Side-chain replacements in a nanobody against a Parabacteroides winged helix-turn-helix protein

The target was a winged helix-turn-helix domain-containing protein from Parabacteroides.

Target sequence: MTKGTIGLNAGTIRNLLLDGGCWSLEELKKATSLCEADLWSAIGWLARENMIQITSAKSQIAFCPGMNFSY

Starting nanobody, numbered sequentially along the chain: EVQLVESGGGLVQAGGSLRLSCAASGSIGSILGMGWYRQAPGKQRVVVASIYLGDLTRYSNSVKGRFTISRDNAKNTVYLQMNSLKPEDTAVYYCWLLDVLNNEYWGQGTQVTVSS

The two are predicted to dock like this:
Amino acid sequence: MTKGTIGLNAGTIRNLLLDGGCWSLEELKKATSLCEADLWSAIGWLARENMIQITSAKSQIAFCPGMNFSY
Amino acid sequence: EVQLVESGGGLVQAGGSLRLSCAASGSIGSILGMGWYRQAPGKQRVVVASIYLGDLTRYSNSVKGRFTISRDNAKNTVYLQMNSLKPEDTAVYYCWLLDVLNNEYWGQGTQVTVSS
Repeated sequence: MTKGTIGLNAGTIRNLLLDGGCWSLEELKKATSLCEADLWSAIGWLARENMIQITSAKSQIAFCPGMNFSY
Repeated sequence: EVQLVESGGGLVQAGGSLRLSCAASGSIGSILGMGWYRQAPGKQRVVVASIYLGDLTRYSNSVKGRFTISRDNAKNTVYLQMNSLKPEDTAVYYCWLLDVLNNEYWGQGTQVTVSS
């Protein structure tokens, strides 16, 4: 896995978040066909930039647009 | 390069149904997702429904149970069946396509008007 690949996967997840909603890890896996390692690497990139917000409710993790997300 | 052509919009009375279609043509790469957004007068364009790899579907809360998104992969076509239409569904409906290289494509829009 390269830095360029992580950047591409981050862009894909960012584009999924354009619908303004929250996504589960399973939904992201289905929509992208990426394994969990690749998803978490890209999520880490987005989280560092505050483009994604990682929330937890009822022991379920959700990925939502973060404070710096722009539509 | 990629062109999205919507059809099926029109004027309908509240409680009625419409079916939107959107066909993608041109230099289409691998498709990640397709869907529908809508924009009412004076409002922002917002998601209505989308469908992704693995047949993952997503709906806005305002249309759940009334609208159904589906696709025909052989024709690169997405459909939106809209039932139990309400005046608040009145908007221009835009087809949307996202490919695996993160290119976004938008249709020109089709008007849906729901009269009371």

All structures and binding effects described here were computed predictions, and none was measured by experiment.

Step 1. R58L replaced a CDR2 arginine that formed salt bridges with target Asp19 and Glu27, hydrogen-bonded to the Cys22 backbone and lay against Trp23. Once it was made, the predicted interaction was severely undermined, and the starting design remained the parent. The variant had no reliable placement on the target, probably because leucine could supply neither the charge nor the hydrogen bonds.

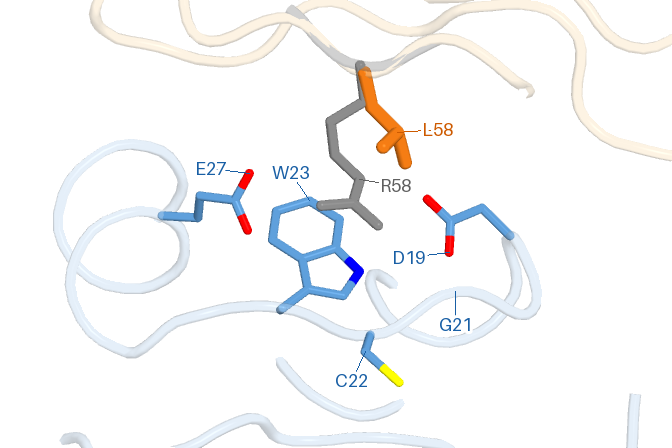
R58L laid onto the parent's pose, with the old side chain gray, the new one orange, and target Asp19, Cys22, Trp23 and Glu27 blue. The close-ups each come from a single predicted structure, whose polar contacts are dashed; the text goes by what most predictions agree on, which may be fewer bonds.

Step 2. Y52P replaced a CDR2 tyrosine that rested against target Leu16, Trp23 and Ala31. Owing to this replacement, the modelled complex weakened greatly, and the parent was kept. The binding geometry became uncertain. Proline presumably left this hydrophobic patch uncovered and may also have distorted the loop.

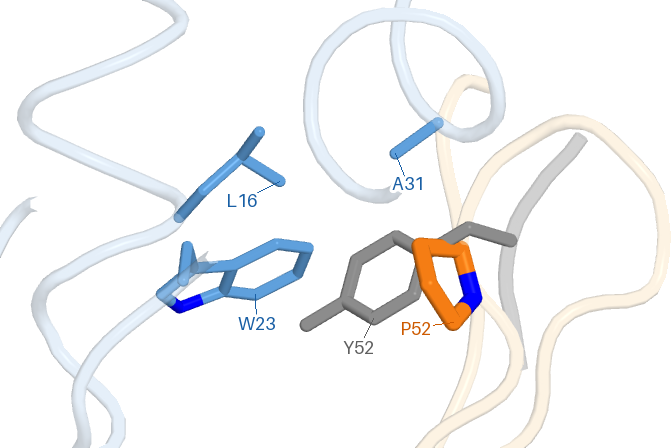
Y52P laid onto the parent's pose, with target Leu16, Trp23 and Ala31.

Step 3. E104I replaced a CDR3 glutamate that only grazed target Leu18. The variant was predicted to be better able to bind and became the parent. Ile104 made only marginal contact with target Asn15, so the contacts did not explain the gain. A nonpolar side chain may simply have suited this edge of the site better than a charged one.

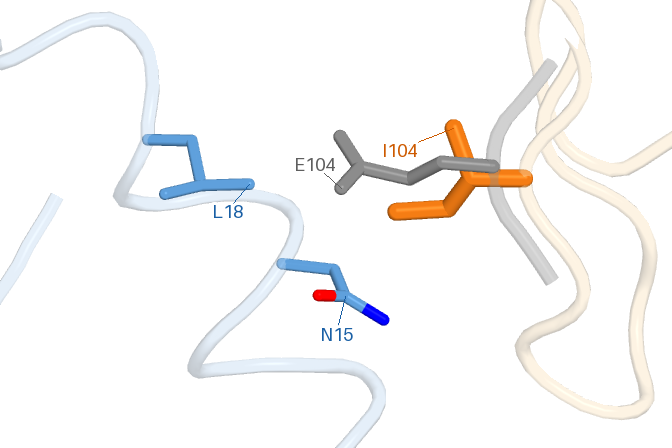
E104I with target Asn15 and Leu18.

Step 4. Y52W and L56Q were made together in CDR2. Tyr52 had touched target Leu16, Trp23 and Ala31, and Leu56 had touched target Trp23, Glu27 and Ala31. Once both were in place, the computed interaction was badly undermined, and neither was retained. No dependable pose emerged. A larger ring may have crowded the patch, or glutamine may have covered it poorly.

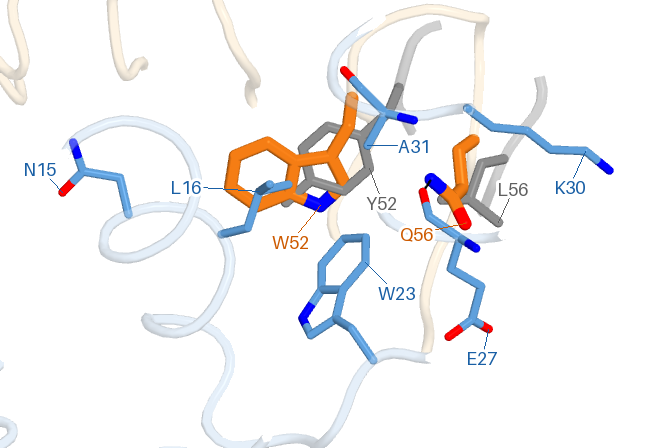
Y52W and L56Q with target Leu16, Trp23, Glu27 and Ala31.

Step 5. Y52L and R58L removed both the ring lying on target Leu16, Trp23 and Ala31 and the charge paired with target Asp19 and Glu27. With the pair, the predicted complex weakened sharply, and the parent stood. New contacts could not be assigned with confidence. R58L had been very damaging alone, so the effect of leucine at binder position 52 remained unknown.

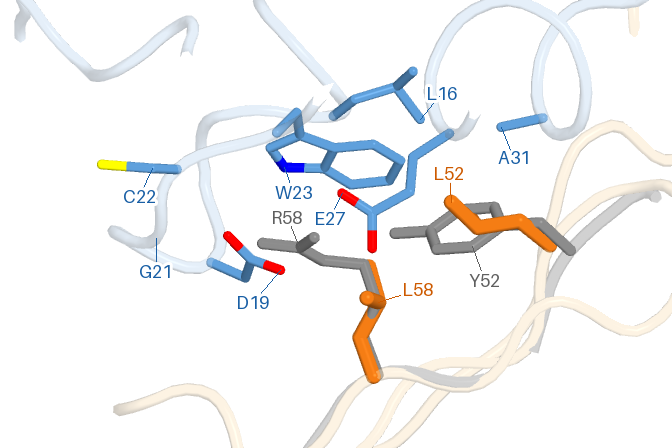
Y52L and R58L laid onto the parent's pose, with target Leu16, Asp19, Trp23 and Glu27.

Step 6. G29P changed a CDR1 glycine without stable target contact, while L56Y changed the leucine lying against target Trp23, Glu27 and Ala31. The variant was expected to bind better, and both replacements were carried forward. Tyr56 kept those contacts, reached target Lys30 and hydrogen-bonded to Glu27, while binder Leu53 shifted from target Ala31 to Thr32. Pro29 made no lasting contact. Broader coverage by the ring or a stiffer CDR1 could have helped, but the two were not separated.

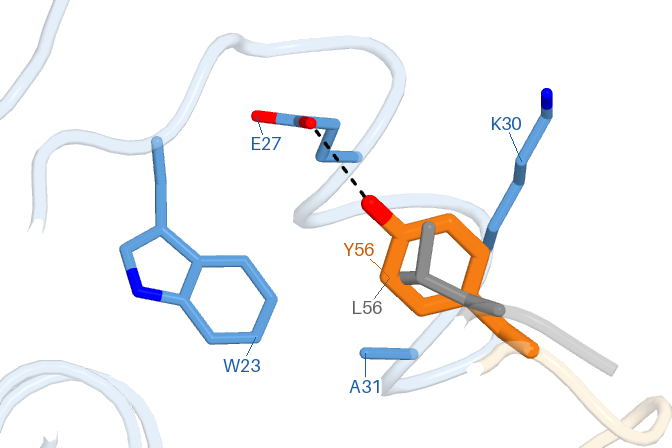
L56Y with target Trp23, Glu27, Lys30 and Ala31.

Step 7. Y56R replaced the new tyrosine spanning target Trp23, Glu27, Lys30 and Ala31. Once it was made, the modelled interaction was heavily undermined, and Tyr56 stayed. The variant could not be placed reliably. Although arginine could in principle pair with target Glu27, it probably covered the surface less well and brought a like charge near Lys30.

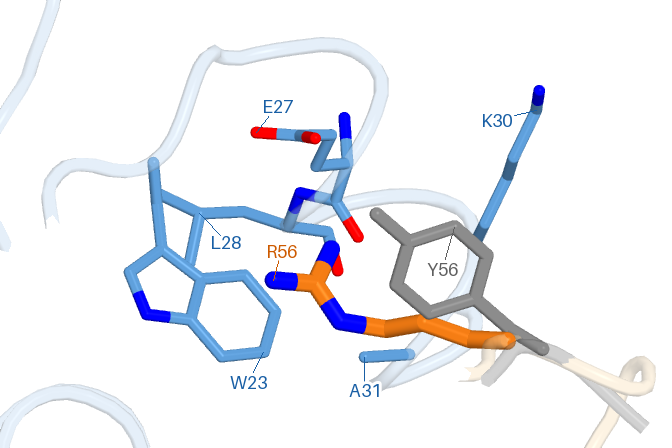
Y56R laid onto the parent's pose, with target Trp23, Glu27, Lys30 and Ala31.

Step 8. N102T replaced a CDR3 asparagine that sat against target Gly11 and Thr12 and hydrogen-bonded to the Leu8 and Thr12 backbones and the Thr12 side chain. Owing to it, the computed complex weakened greatly, and the variant was dropped. Thr102 still touched target Gly11, and its backbone hydrogen-bonded to target Asn15, but the original bonds were gone. Threonine was probably too short to stand in for the amide.

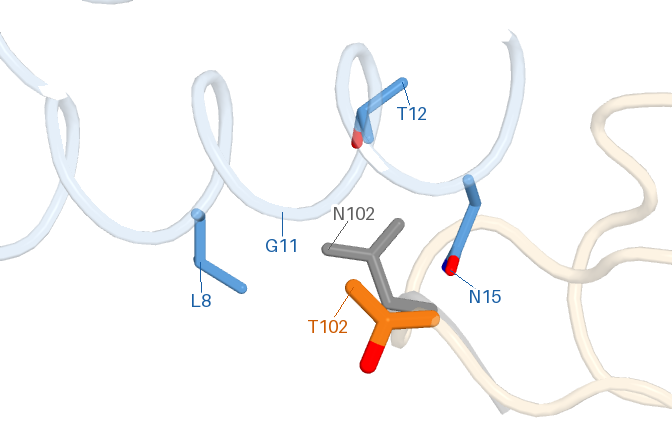
N102T with target Leu8, Gly11, Thr12 and Asn15.

Step 9. Y52N put a small polar residue in place of the tyrosine covering target Leu16, Trp23 and Ala31. The variant was predicted to be far less able to bind and was set aside. Its pose was unresolved. As with proline, the loss suggested that this patch needed a broad, largely nonpolar partner.

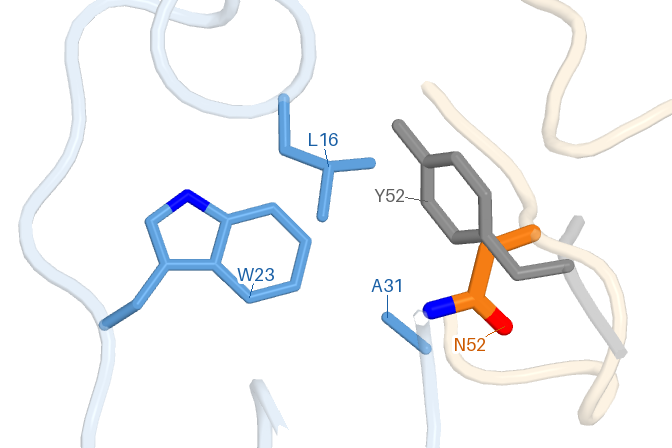
Y52N with target Leu16, Trp23 and Ala31.

Step 10. L53E replaced the CDR2 leucine resting on target Thr32. Once it was made, the predicted interaction was severely undermined, and Leu53 was kept. Glu53 only brushed target Lys30, Ala31 and Ser33 and formed no salt bridge. The replacement probably traded useful packing for a charge without a partner.

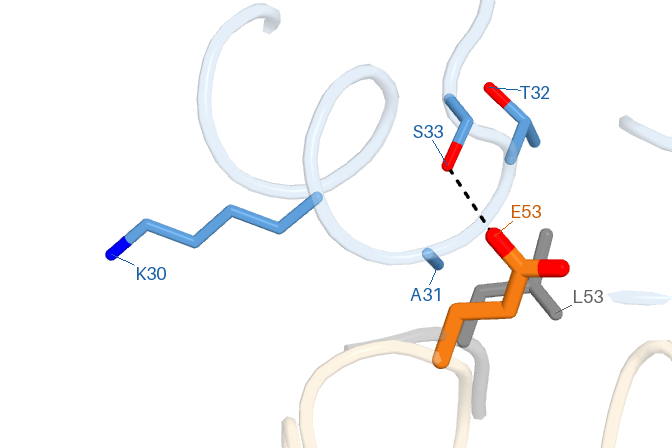
L53E with target Lys30, Ala31, Thr32 and Ser33.

Step 11. L98Y enlarged a CDR3 leucine that lay against target Asn15. As a result, the modelled complex weakened greatly, and the parent was retained. Tyr98 touched target Asn15 and Leu16, and binder Ile104 also settled on Asn15, but binder Asn102 lost its packing against target Thr12. The ring may have disturbed the fit around Asn102 at a cost that outweighed the added contacts.

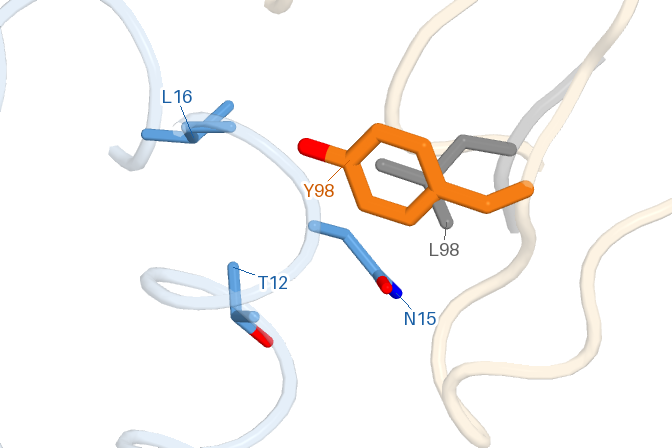
L98Y with target Thr12, Asn15 and Leu16.

Step 12. V100R replaced a CDR3 valine in glancing contact with target Leu8. The variant was expected to be about as able to bind as the parent and was not adopted. Arg100 likewise only grazed Leu8, while binder Leu53 regained contact with target Ala31. Position 100 was probably exposed enough to accommodate a long, charged side chain.

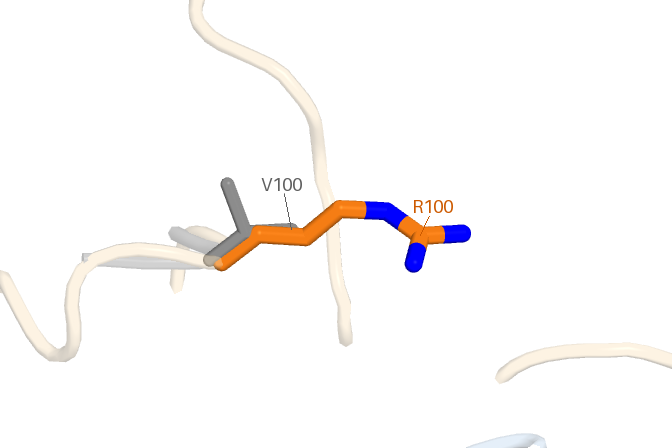
V100R, with no target residue near enough to be drawn.

Step 13. Y56N and L98T shortened the tyrosine on target Trp23, Glu27, Lys30 and Ala31 and the leucine on target Asn15. Once both were made, the computed interaction was badly undermined, and the pair was discarded. No trustworthy pose was obtained. Lost nonpolar surface was a likely cause, though the share of each replacement was unknown.

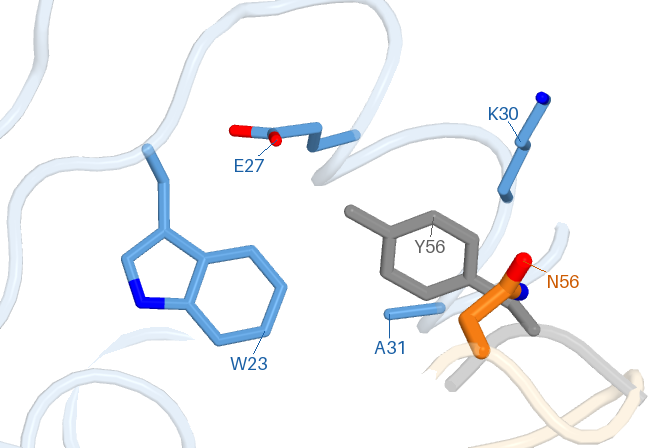
Y56N with target Trp23, Glu27, Lys30 and Ala31.

Step 14. Y56F removed the hydroxyl through which binder Tyr56 hydrogen-bonded to target Glu27. With this replacement, the predicted complex stayed about as strong as before, and the parent kept tyrosine. Phe56 lost the bond but still covered target Trp23, Glu27, Lys30 and Ala31, suggesting that the ring mattered more than the hydroxyl.

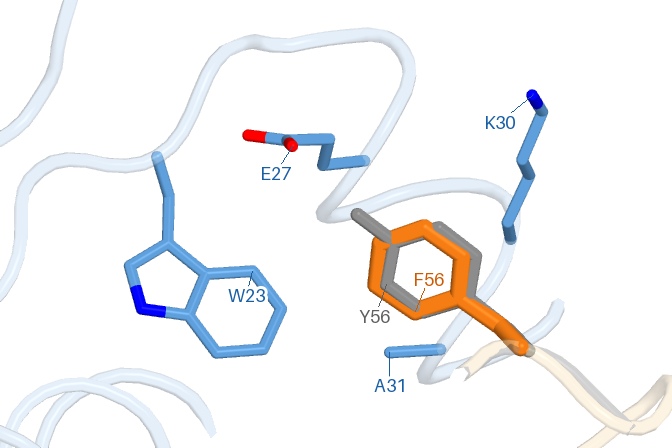
Y56F with target Trp23, Glu27, Lys30 and Ala31.

Step 15. G54N added a side chain at a CDR2 position that had no persistent target contact. The variant was predicted to be better able to bind and became the parent. Asn54 hydrogen-bonded to target Ser33 and the Lys30 backbone. Binder Leu53 also gained packing and a backbone-to-backbone hydrogen bond with target Ala31. The amide probably fastened the loop to the end of this target helix.

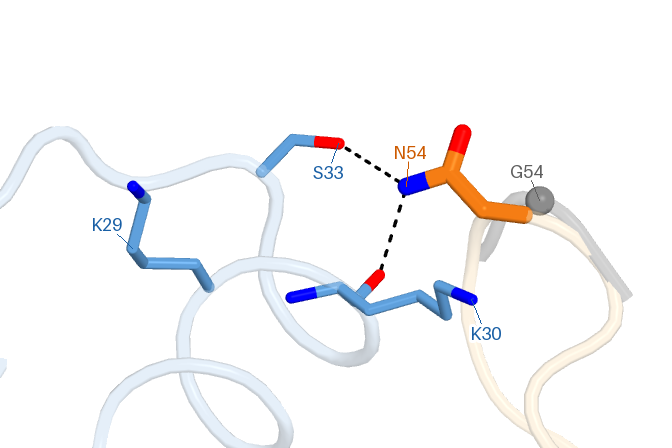
G54N with target Lys29, Lys30 and Ser33.

Step 16. I104L replaced the isoleucine that lightly touched target Asn15 and Leu18. Once it was made, the modelled interaction was essentially preserved, and Ile104 remained in the parent. Leu104 made the same faint contacts, so side-chain branching appeared to matter little here.

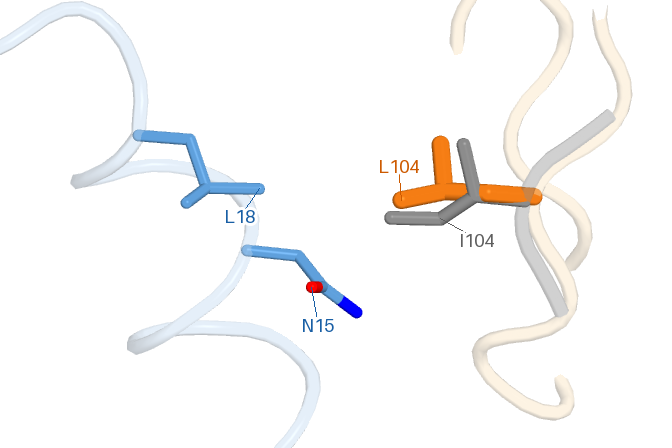
I104L with target Asn15 and Leu18.

Step 17. R58Y replaced the arginine that engaged target Asp19, Cys22, Trp23 and Glu27. Owing to it, the computed complex weakened sharply, and Arg58 was kept. The pose was again uncertain. Neither leucine nor tyrosine had substituted for arginine, which pointed to a need for its salt bridges beyond mere bulk.

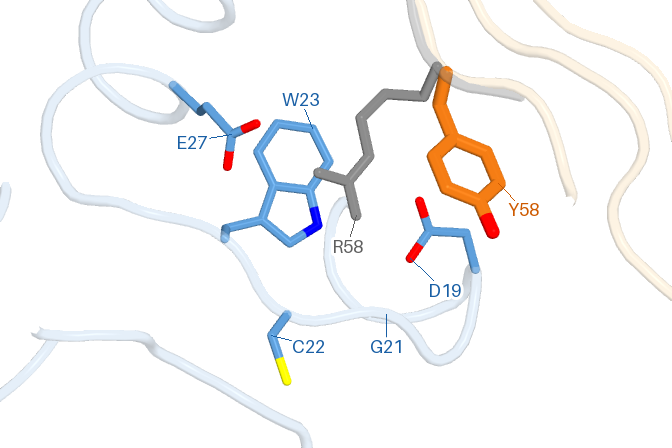
R58Y laid onto the parent's pose, with target Asp19, Cys22, Trp23 and Glu27.

Step 18. L32F enlarged a CDR1 leucine that skimmed target Thr12, Leu16, Ala31 and Thr32, while I104G removed the side chain grazing target Asn15 and Leu18. The variant was expected to be less able to bind and was not carried forward. Phe32 pressed more closely on the same target residues, and Gly104 made no stable contact. Binder Leu53 and Asn102 lost their packing against target Ala31 and Thr12, respectively. Crowding by the ring or a looser CDR3 could have been responsible.

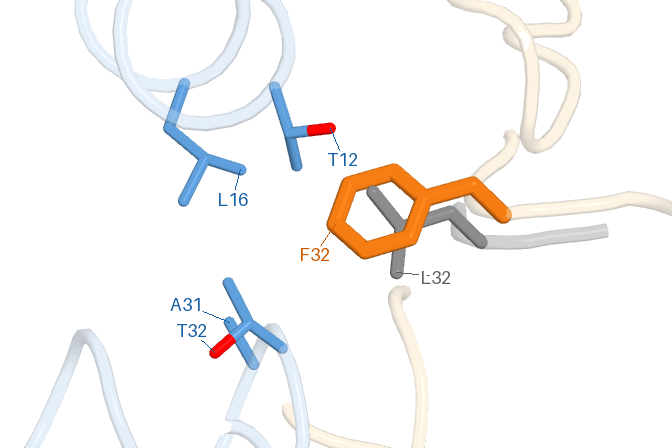
L32F with target Thr12, Leu16, Ala31 and Thr32.

Step 19. N54E replaced the asparagine bonded to target Ser33 and the Lys30 backbone. Once it was made, the predicted interaction was undermined, and Asn54 stayed. Glu54 merely brushed target Lys30, while binder Leu53 lost its backbone bond to target Ala31 and binder Tyr56 lost its packing there. Glutamate is longer and cannot donate side-chain hydrogen bonds, which probably loosened the loop's fit.

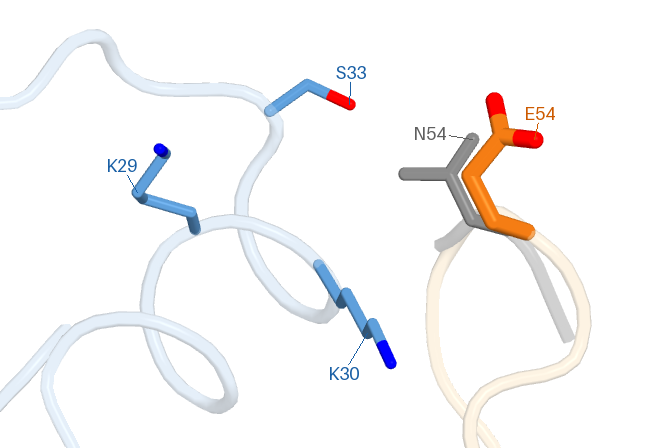
N54E with target Lys29, Lys30 and Ser33.

The best design was that of step 15, which carried G29P, G54N, L56Y and E104I. It was predicted to bind far better than the starting nanobody, and its interface was modelled with confidence.

Final sequence: EVQLVESGGGLVQAGGSLRLSCAASGSIPSILGMGWYRQAPGKQRVVVASIYLNDYTRYSNSVKGRFTISRDNAKNTVYLQMNSLKPEDTAVYYCWLLDVLNNIYWGQGTQVTVSS

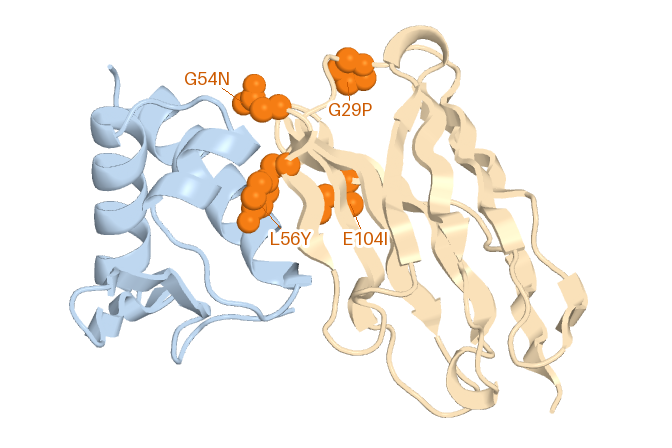
The final complex, with the target pale blue, the binder pale orange and side chains that differ from the start as orange spheres.

Overall, the predictions favored a binder whose CDR2 surrounded target Trp23. This called for tyrosine at binder position 52 over the hydrophobic patch, tyrosine or phenylalanine at 56, and arginine at 58 to pair with target Asp19 and Glu27. Binder Leu53 and Asn54 added packing and hydrogen bonds along target Lys30 to Ser33. In CDR3, the favored residues were leucine at 98 against target Asn15 and asparagine at 102 for hydrogen bonds to target Leu8 and Thr12. At the periphery, binder position 104 suited isoleucine or leucine, and 100 tolerated arginine. Framework Val47 lay against target Asp19 but was never varied.

The predictions disfavored removing the charge at binder position 58, losing the rings at 52 or 56, placing glutamate at 53 or 54, and exchanging Asn102 for threonine. Extra bulk, as with tyrosine at 98, was also unfavorable when its new contacts came at the expense of existing ones.